A binder for this site on the programmed cell death protein 6-like target has to cover aromatic side chains that lie among charged and polar groups, some on helices and some in loops. Burying a ring is generally favorable, but each polar group buried with it needs a partner to replace the water it loses.

Target sequence: MANQAPPVDDNFLMKVFQQVDKDRSNAINSTELQACLSNGTWEPFNAETVKLMVTMFDRSHKGQLNYDEFKQLWKYIEDWRQCFQSFDKDKSGYINKEELKMALTTFGYQLTDSFYDLLFSKFIKGGQSRIYFDDFIQICVSLQTITAAFRHHDTDSDGVITIKYEDFLKLVFSMR

Starting minibinder, 76 residues: GSPIEQIGEVFFTFKGKNFELEVYIYKKTKILYLLLINEDEDEPPSKEDLRELLKIIREKYSKEYPDLNIVFLIIQ

Folding the sequences together gives this model.
Amino acid sequence: MANQAPPVDDNFLMKVFQQVDKDRSNAINSTELQACLSNGTWEPFNAETVKLMVTMFDRSHKGQLNYDEFKQLWKYIEDWRQCFQSFDKDKSGYINKEELKMALTTFGYQLTDSFYDLLFSKFIKGGQSRIYFDDFIQICVSLQTITAAFRHHDTDSDGVITIKYEDFLKLVFSMR
Amino acid sequence: GSPIEQIGEVFFTFKGKNFELEVYIYKKTKILYLLLINEDEDEPPSKEDLRELLKIIREKYSKEYPDLNIVFLIIQ
Repeated sequence: MANQAPPVDDNFLMKVFQQVDKDRSNAINSTELQACLSNGTWEPFNAETVKLMVTMFDRSHKGQLNYDEFKQLWKYIEDWRQCFQSFDKDKSGYINKEELKMALTTFGYQLTDSFYDLLFSKFIKGGQSRIYFDDFIQICVSLQTITAAFRHHDTDSDGVITIKYEDFLKLVFSMR
Repeated sequence: GSPIEQIGEVFFTFKGKNFELEVYIYKKTKILYLLLINEDEDEPPSKEDLRELLKIIREKYSKEYPDLNIVFLIIQ
């Protein structure tokens, strides 16, 4: 679970929702949400992260969120933002490799430097080794999903699994 | 107390386009929310102009509120 976020403020959130909902449909889609969100630079949130988040809270499966679903998404984003900001010590709007290592170690992941090198190689933007807030969400959600799948097969909790080839293919392909 | 409080509202023109900036603070979490609204709803700024504008705003408010974490919400 992400860090603790502020309580929901209906007055502020309704204002934000109404501003984003330009067509007054009482629903916002991933494009409208993405246009609103910034990852700590001027750049919008990465589209795959926004789509993932919309899908998580879209109960009607219409590719859009009503206000109640938007509030749940906002709480989710702010929980992660509080967590991210606790590791972004200089308030630069991004974290480096050491800050990411501190964050994941705090979450209970005991991983080697070679693993962190792999993560950074996947999230390099503009030739710099910087992890922005939307990338951080994506990393954390991906690790949680993979860890849950691993734990399903790790029945004795020793950190070693035996997995059938087809089950491994299913795991890899389900994460795409 | 009130979780998020509006502490400012500024109307301005940047490169021929009209904007409103609403400034909100949540003291408990040390967040400064900057809600940037493009008042010319059918004519969004170019990507480059938006980048320049957000950099200017961030520099101003980070200097004025050095202990707060800045979060932009952009309404186009």

All structures and outcomes here come from computational prediction, with nothing measured at the bench. Each mutant is compared with the baseline, the best design up to that point.

The first mutant has methionine in place of Ile31 and histidine in place of Tyr33, both on strand 3, and is predicted to bind far worse. In the baseline, Tyr33 lies against the target's Phe12 and Trp74 and hydrogen-bonds to its Glu78, while Ile31 only grazes the surface. The mutant cannot be placed reliably. Histidine may be too short to do both of tyrosine's jobs, though either mutation could be responsible.

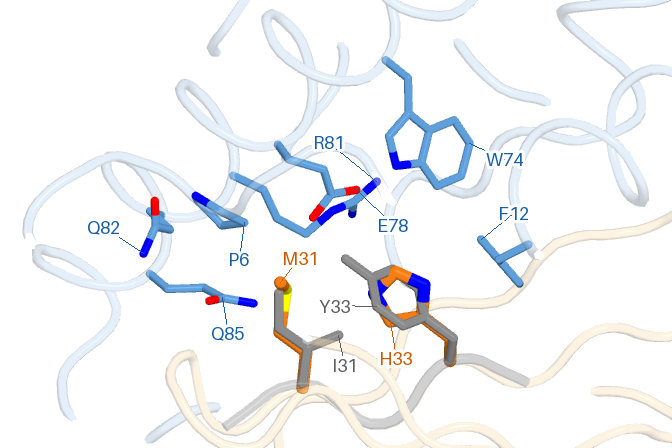
Histidine replaces Tyr33 and methionine replaces Ile31 near the target's Phe12, Trp74 and Glu78, with old side chains gray, new ones orange and target residues blue. These views use one predicted model apiece and draw its polar contacts as dashes; the text counts only contacts that most of the models share.

Lysine in place of Arg51 on helix 1, with isoleucine in place of Leu73 on strand 4, leaves predicted binding about the same. Lysine rests on the target's Trp42 as arginine does. Isoleucine keeps the target's Phe12 and Trp74 as neighbors and trades Cys36 for Val16, while binder Ser2 gains a hydrogen bond to target Asp9. Similar chemistry seems to serve equally well, and the baseline stays.

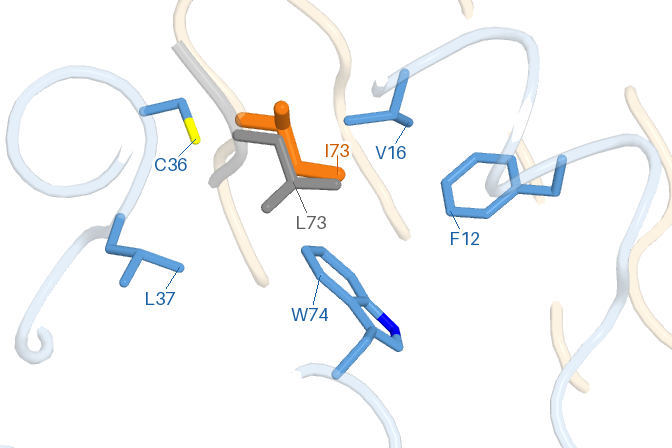
Isoleucine replaces Leu73 among the target's Phe12, Val16, Cys36 and Trp74.

Histidine in place of Tyr26 on strand 2 and tyrosine in place of Asn69 on strand 4 are predicted to destabilize the complex. Tyr26 originally contacts the target's Pro6, and Asn69 its Gln85 and Lys91. Without a dependable model of the bound mutant, the contacts cannot explain the loss.

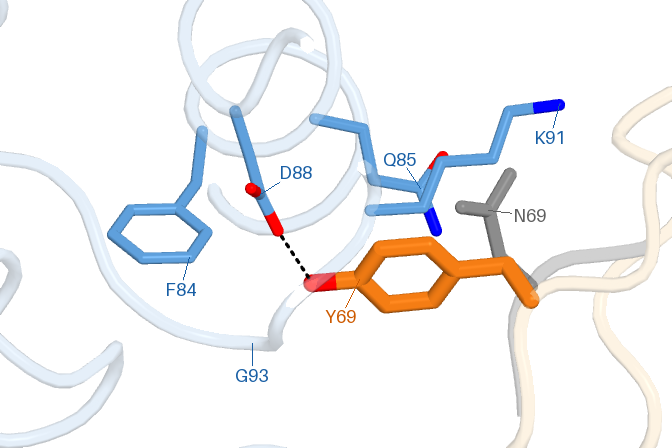
Tyrosine replaces Asn69 near the target's Gln85, Asp88 and Lys91.

With phenylalanine in place of Tyr24, tryptophan in place of Leu54 and arginine in place of Val71, the design is predicted to bind worse. The original residues, on strand 2, helix 1 and strand 4, meet the target's Phe12, Trp42 and Arg81 respectively. Arginine beside Arg81 could cause charge repulsion, but the mutant's placement is uncertain and the three effects are inseparable.

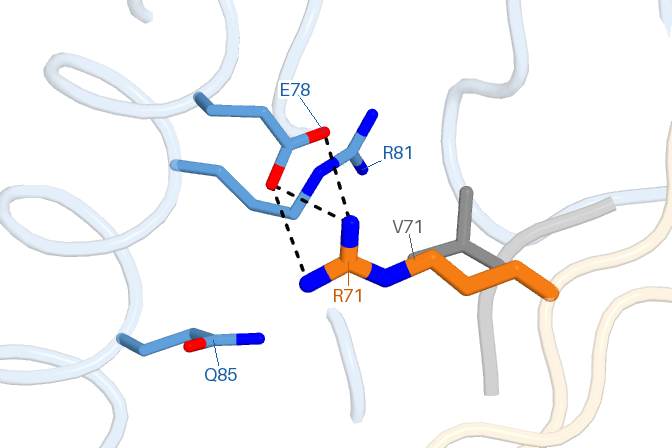
Arginine replaces Val71 near the target's Glu78, Arg81 and Gln85.

Arginine in place of Leu35 on strand 3, together with serine in place of Pro66 in a loop, is predicted to destabilize the complex greatly. Leu35 only brushes the target's Lys15, and Pro66 its Lys91. No trustworthy bound arrangement emerges, so a positive charge near Lys15 and a loosened loop are only possible causes.

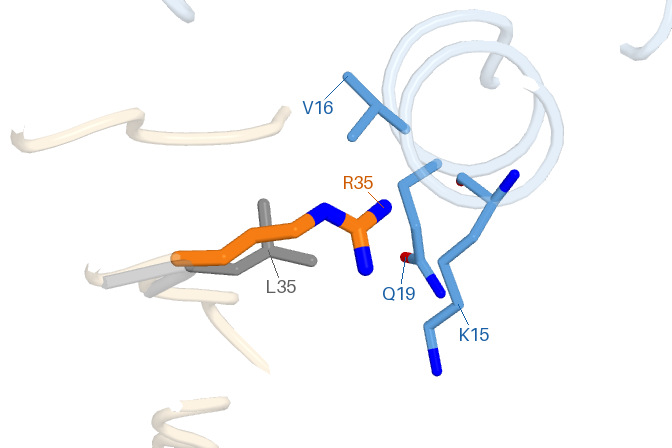
Arginine replaces Leu35, overlaid on the baseline's pose, near the target's Lys15, Val16 and Gln19.

Glutamine in place of Glu22 on strand 2 and asparagine in place of Thr29 in a loop make little difference to predicted binding. The salt bridge to the target's Lys15 disappears, and residue 29 keeps its contact with target Gln82 but leaves Pro6. Elsewhere, binder Leu73 loses target Cys36, while binder Arg51 gains a salt bridge with target Glu43. Gains and losses may cancel, and neither mutation is kept.

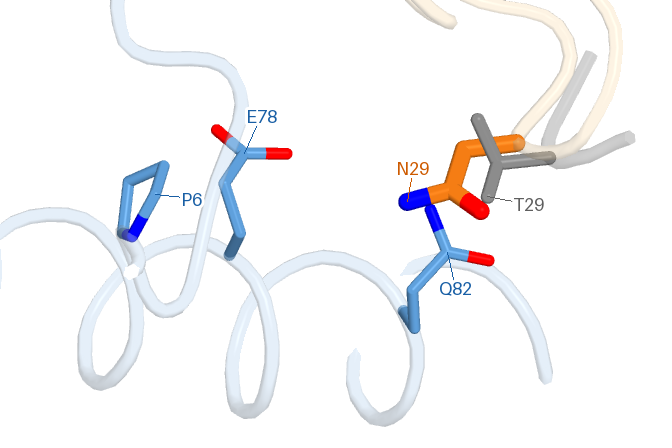
Asparagine replaces Thr29 near the target's Pro6, Glu78 and Gln82.

The next mutant carries valine in place of Ile4, methionine in place of Leu35 and glutamine in place of Lys47, and is predicted to bind better. In the N-terminal loop, valine preserves the backbone hydrogen bond to the target's Asp9 and the packing against Asp9 and Phe12. Flexible, nonpolar methionine reaches target Val16, while Gln47 on helix 1 largely withdraws from target Trp42. The binder's Ser2, Tyr24 and Arg51 add polar links to the target's Asp9, Lys15 and Glu43 respectively. No single mutation can be credited, and all three enter the baseline.

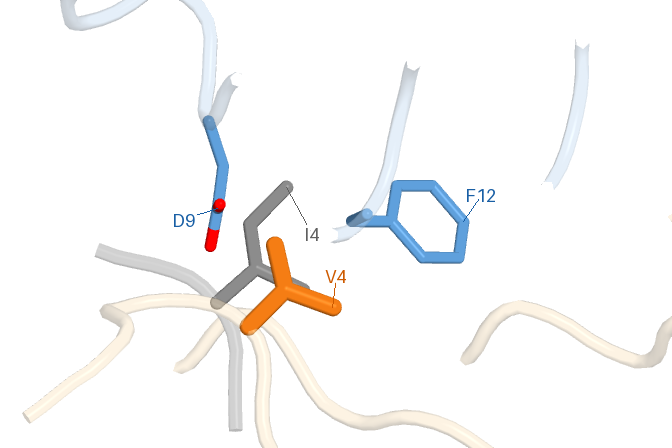
Valine replaces Ile4 beside the target's Asp9 and Phe12.

Aspartate in place of Asn69 and tyrosine in place of Phe72, both on strand 4, are predicted to destabilize the complex. Residue 69 still touches the target's Gln85. Tyrosine, however, loses phenylalanine's close fit against target Trp42, and binder Leu73 slips off target Cys36. The added hydroxyl may be hard to accommodate, although the new charge could also matter.

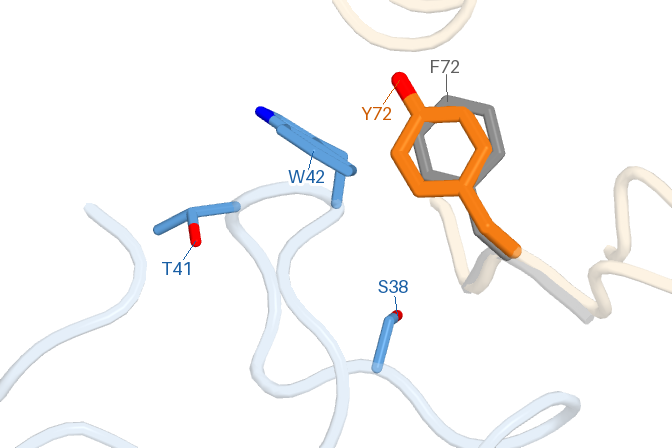
Tyrosine replaces Phe72 near the target's Ser38, Thr41 and Trp42.

Putting phenylalanine in place of both Val4 and Leu54 gives a mutant predicted to bind far worse. In the baseline, Val4 sits against the target's Asp9 and Phe12, and Leu54 against its Trp42. The rings may be too bulky, which would fit the earlier mutant with tryptophan at 54, but the modelled complex is too uncertain to show this.

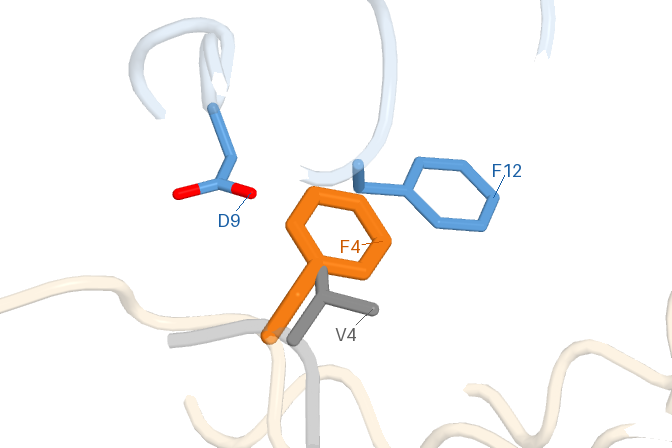
Phenylalanine replaces Val4 beside the target's Asp9 and Phe12.

Leucine in place of Pro3 and methionine in place of Gln76, at opposite ends of the binder, are predicted to stabilize the complex. Proline only leans on the target's Asp9, whereas leucine also reaches Pro7 and makes a backbone hydrogen bond to Asp9, plausibly using the amide hydrogen that proline lacks. Residue 76 keeps its backbone bond to target Lys22. The contacts point toward position 3 without isolating it, and both mutations carry forward.

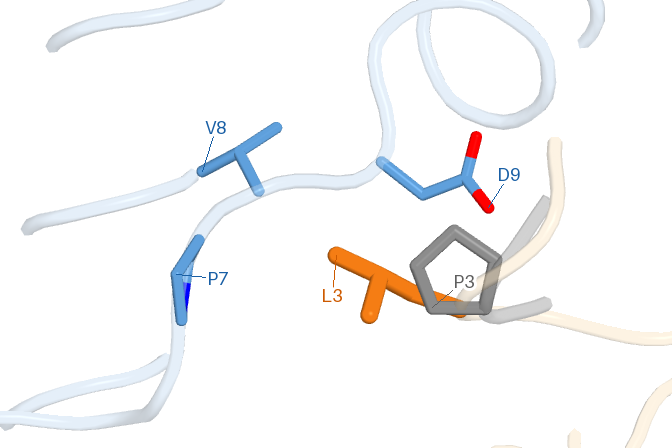
Leucine replaces Pro3 alongside the target's Pro7, Val8 and Asp9.

On helix 1, glutamine in place of Leu54 and histidine in place of Arg58 yield a design predicted to bind better. Both positions stay against the target's Trp42, and glutamine adds hydrogen bonds to target Ser38 and the Trp42 backbone. Binder Gln47 now bonds to that backbone and to target Glu43, though binder Leu73 loses target Phe12. The helix appears to satisfy this loop's polar groups while still covering its ring. The pair joins the baseline.

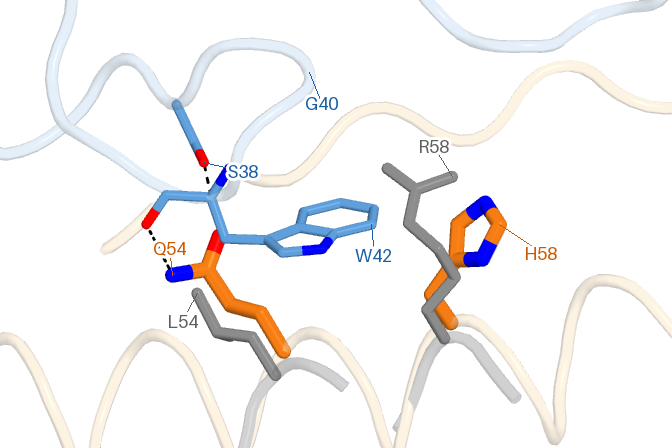
Glutamine replaces Leu54 and histidine replaces Arg58 near the target's Ser38, Gly40 and Trp42.

Histidine in place of Val4, isoleucine in place of Tyr26 and valine in place of Gln54 are predicted to destabilize the complex severely. Packing survives at 4 and 54, but their hydrogen bonds go, and residue 26 loses its bond to the backbone of target Pro7. Binder Leu3 and Gln47 shed hydrogen bonds too. New contacts with the target's Gln19 and Ser38 apparently cannot make up for so much lost polar pairing.

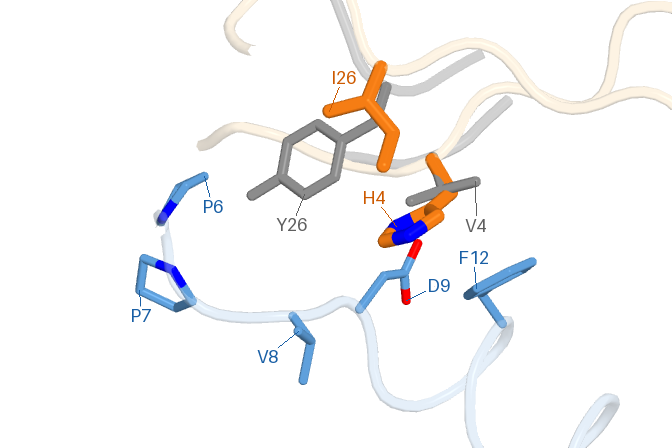
Histidine replaces Val4 and isoleucine replaces Tyr26 near the target's Pro7, Asp9 and Phe12.

A mutant with leucine in place of Gln54 and alanine in place of both Val71 and Ile75 is predicted to bind far worse. Leucine covers the target's Trp42 but cannot supply glutamine's hydrogen bonds, and binder Gln47 and Tyr26 lose their bonds to the backbone of target Trp42 and Pro7. On strand 4, Ala71 falls short of target Arg81, while Ala75 touches target Val16 and Gln19. Lost bonds and thinner packing probably both contribute, despite some new contacts elsewhere.

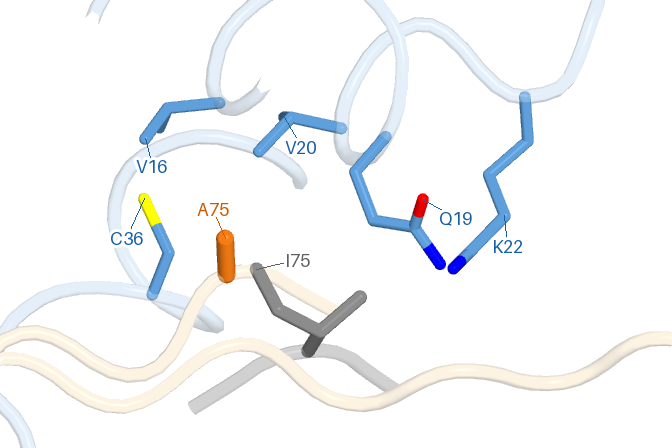
Alanine replaces Ile75 near the target's Val16, Gln19 and Val20.

With tyrosine in place of both Leu68 and Asn69, predicted binding is essentially unchanged. Loop residue 68 still only skims the target's Lys91. Tyr69 retains target Gln85, adds packing against Lys91 and hydrogen-bonds to Asp88, yet the baseline stands.

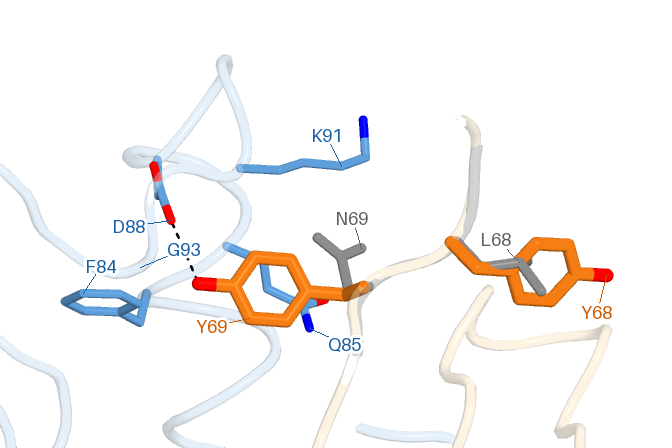
Tyrosines replace Leu68 and Asn69 near the target's Gln85, Asp88 and Lys91.

Valine in place of Ile7 on strand 1, with tyrosine in place of Asn69, is predicted to bind about as well as the baseline. Neither residue at 7 makes lasting contact, and Tyr69 again reaches the target's Asp88 and Lys91. Its extra contacts may merely repay the cost of displacing water. This tolerance suggests that histidine at 26 drove the earlier loss involving Tyr69, though that baseline differs.

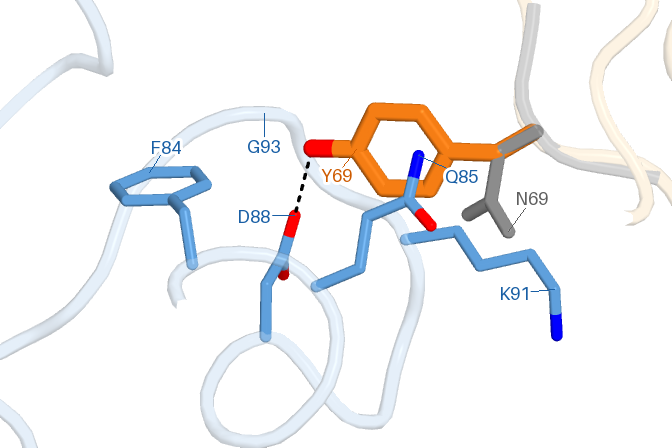
Tyrosine replaces Asn69 beside the target's Gln85, Asp88 and Lys91.

The best design is therefore the baseline carrying Leu3, Val4, Met35, Gln47, Gln54, His58 and Met76, which is predicted to bind far better than the start and has a confidently modelled interface.

Final sequence: GSLVEQIGEVFFTFKGKNFELEVYIYKKTKILYLMLINEDEDEPPSQEDLRELQKIIHEKYSKEYPDLNIVFLIIM

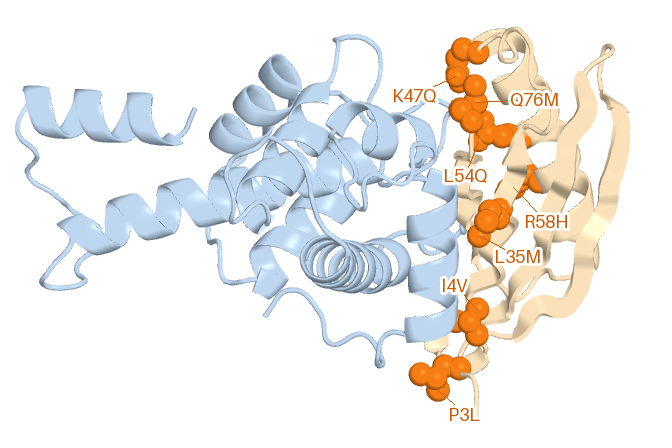
The final complex shows the target in pale blue and the binder in pale orange, with side chains that differ from the start as orange spheres.

The predictions favor a binder that pairs nonpolar cover with nearby hydrogen bonds. Around the target's Asp9 and Phe12, that means aliphatic residues at binder positions 3 and 4 with backbones free to bond. Tyrosines at 24, 26 and 33 bond to the target's Lys15, Pro7 backbone and Glu78, and methionine at 35 reaches its Val16. Strand 4 is best left nonpolar from 71 to 75, with Ile74 pairing backbone to backbone with target Cys36. The target's Trp42 loop is best served by glutamines at binder positions 47 and 54, with Arg51, His58 and Phe72 against the ring.

The changes to avoid, each seen only alongside other mutations, are rings at 4 or 54, arginine at 35 or 71, smaller residues at 26 or 33, tyrosine at 72, alanines on strand 4 and a return to a nonpolar residue at 54. Extra contacts from position 69 bring no clear predicted gain.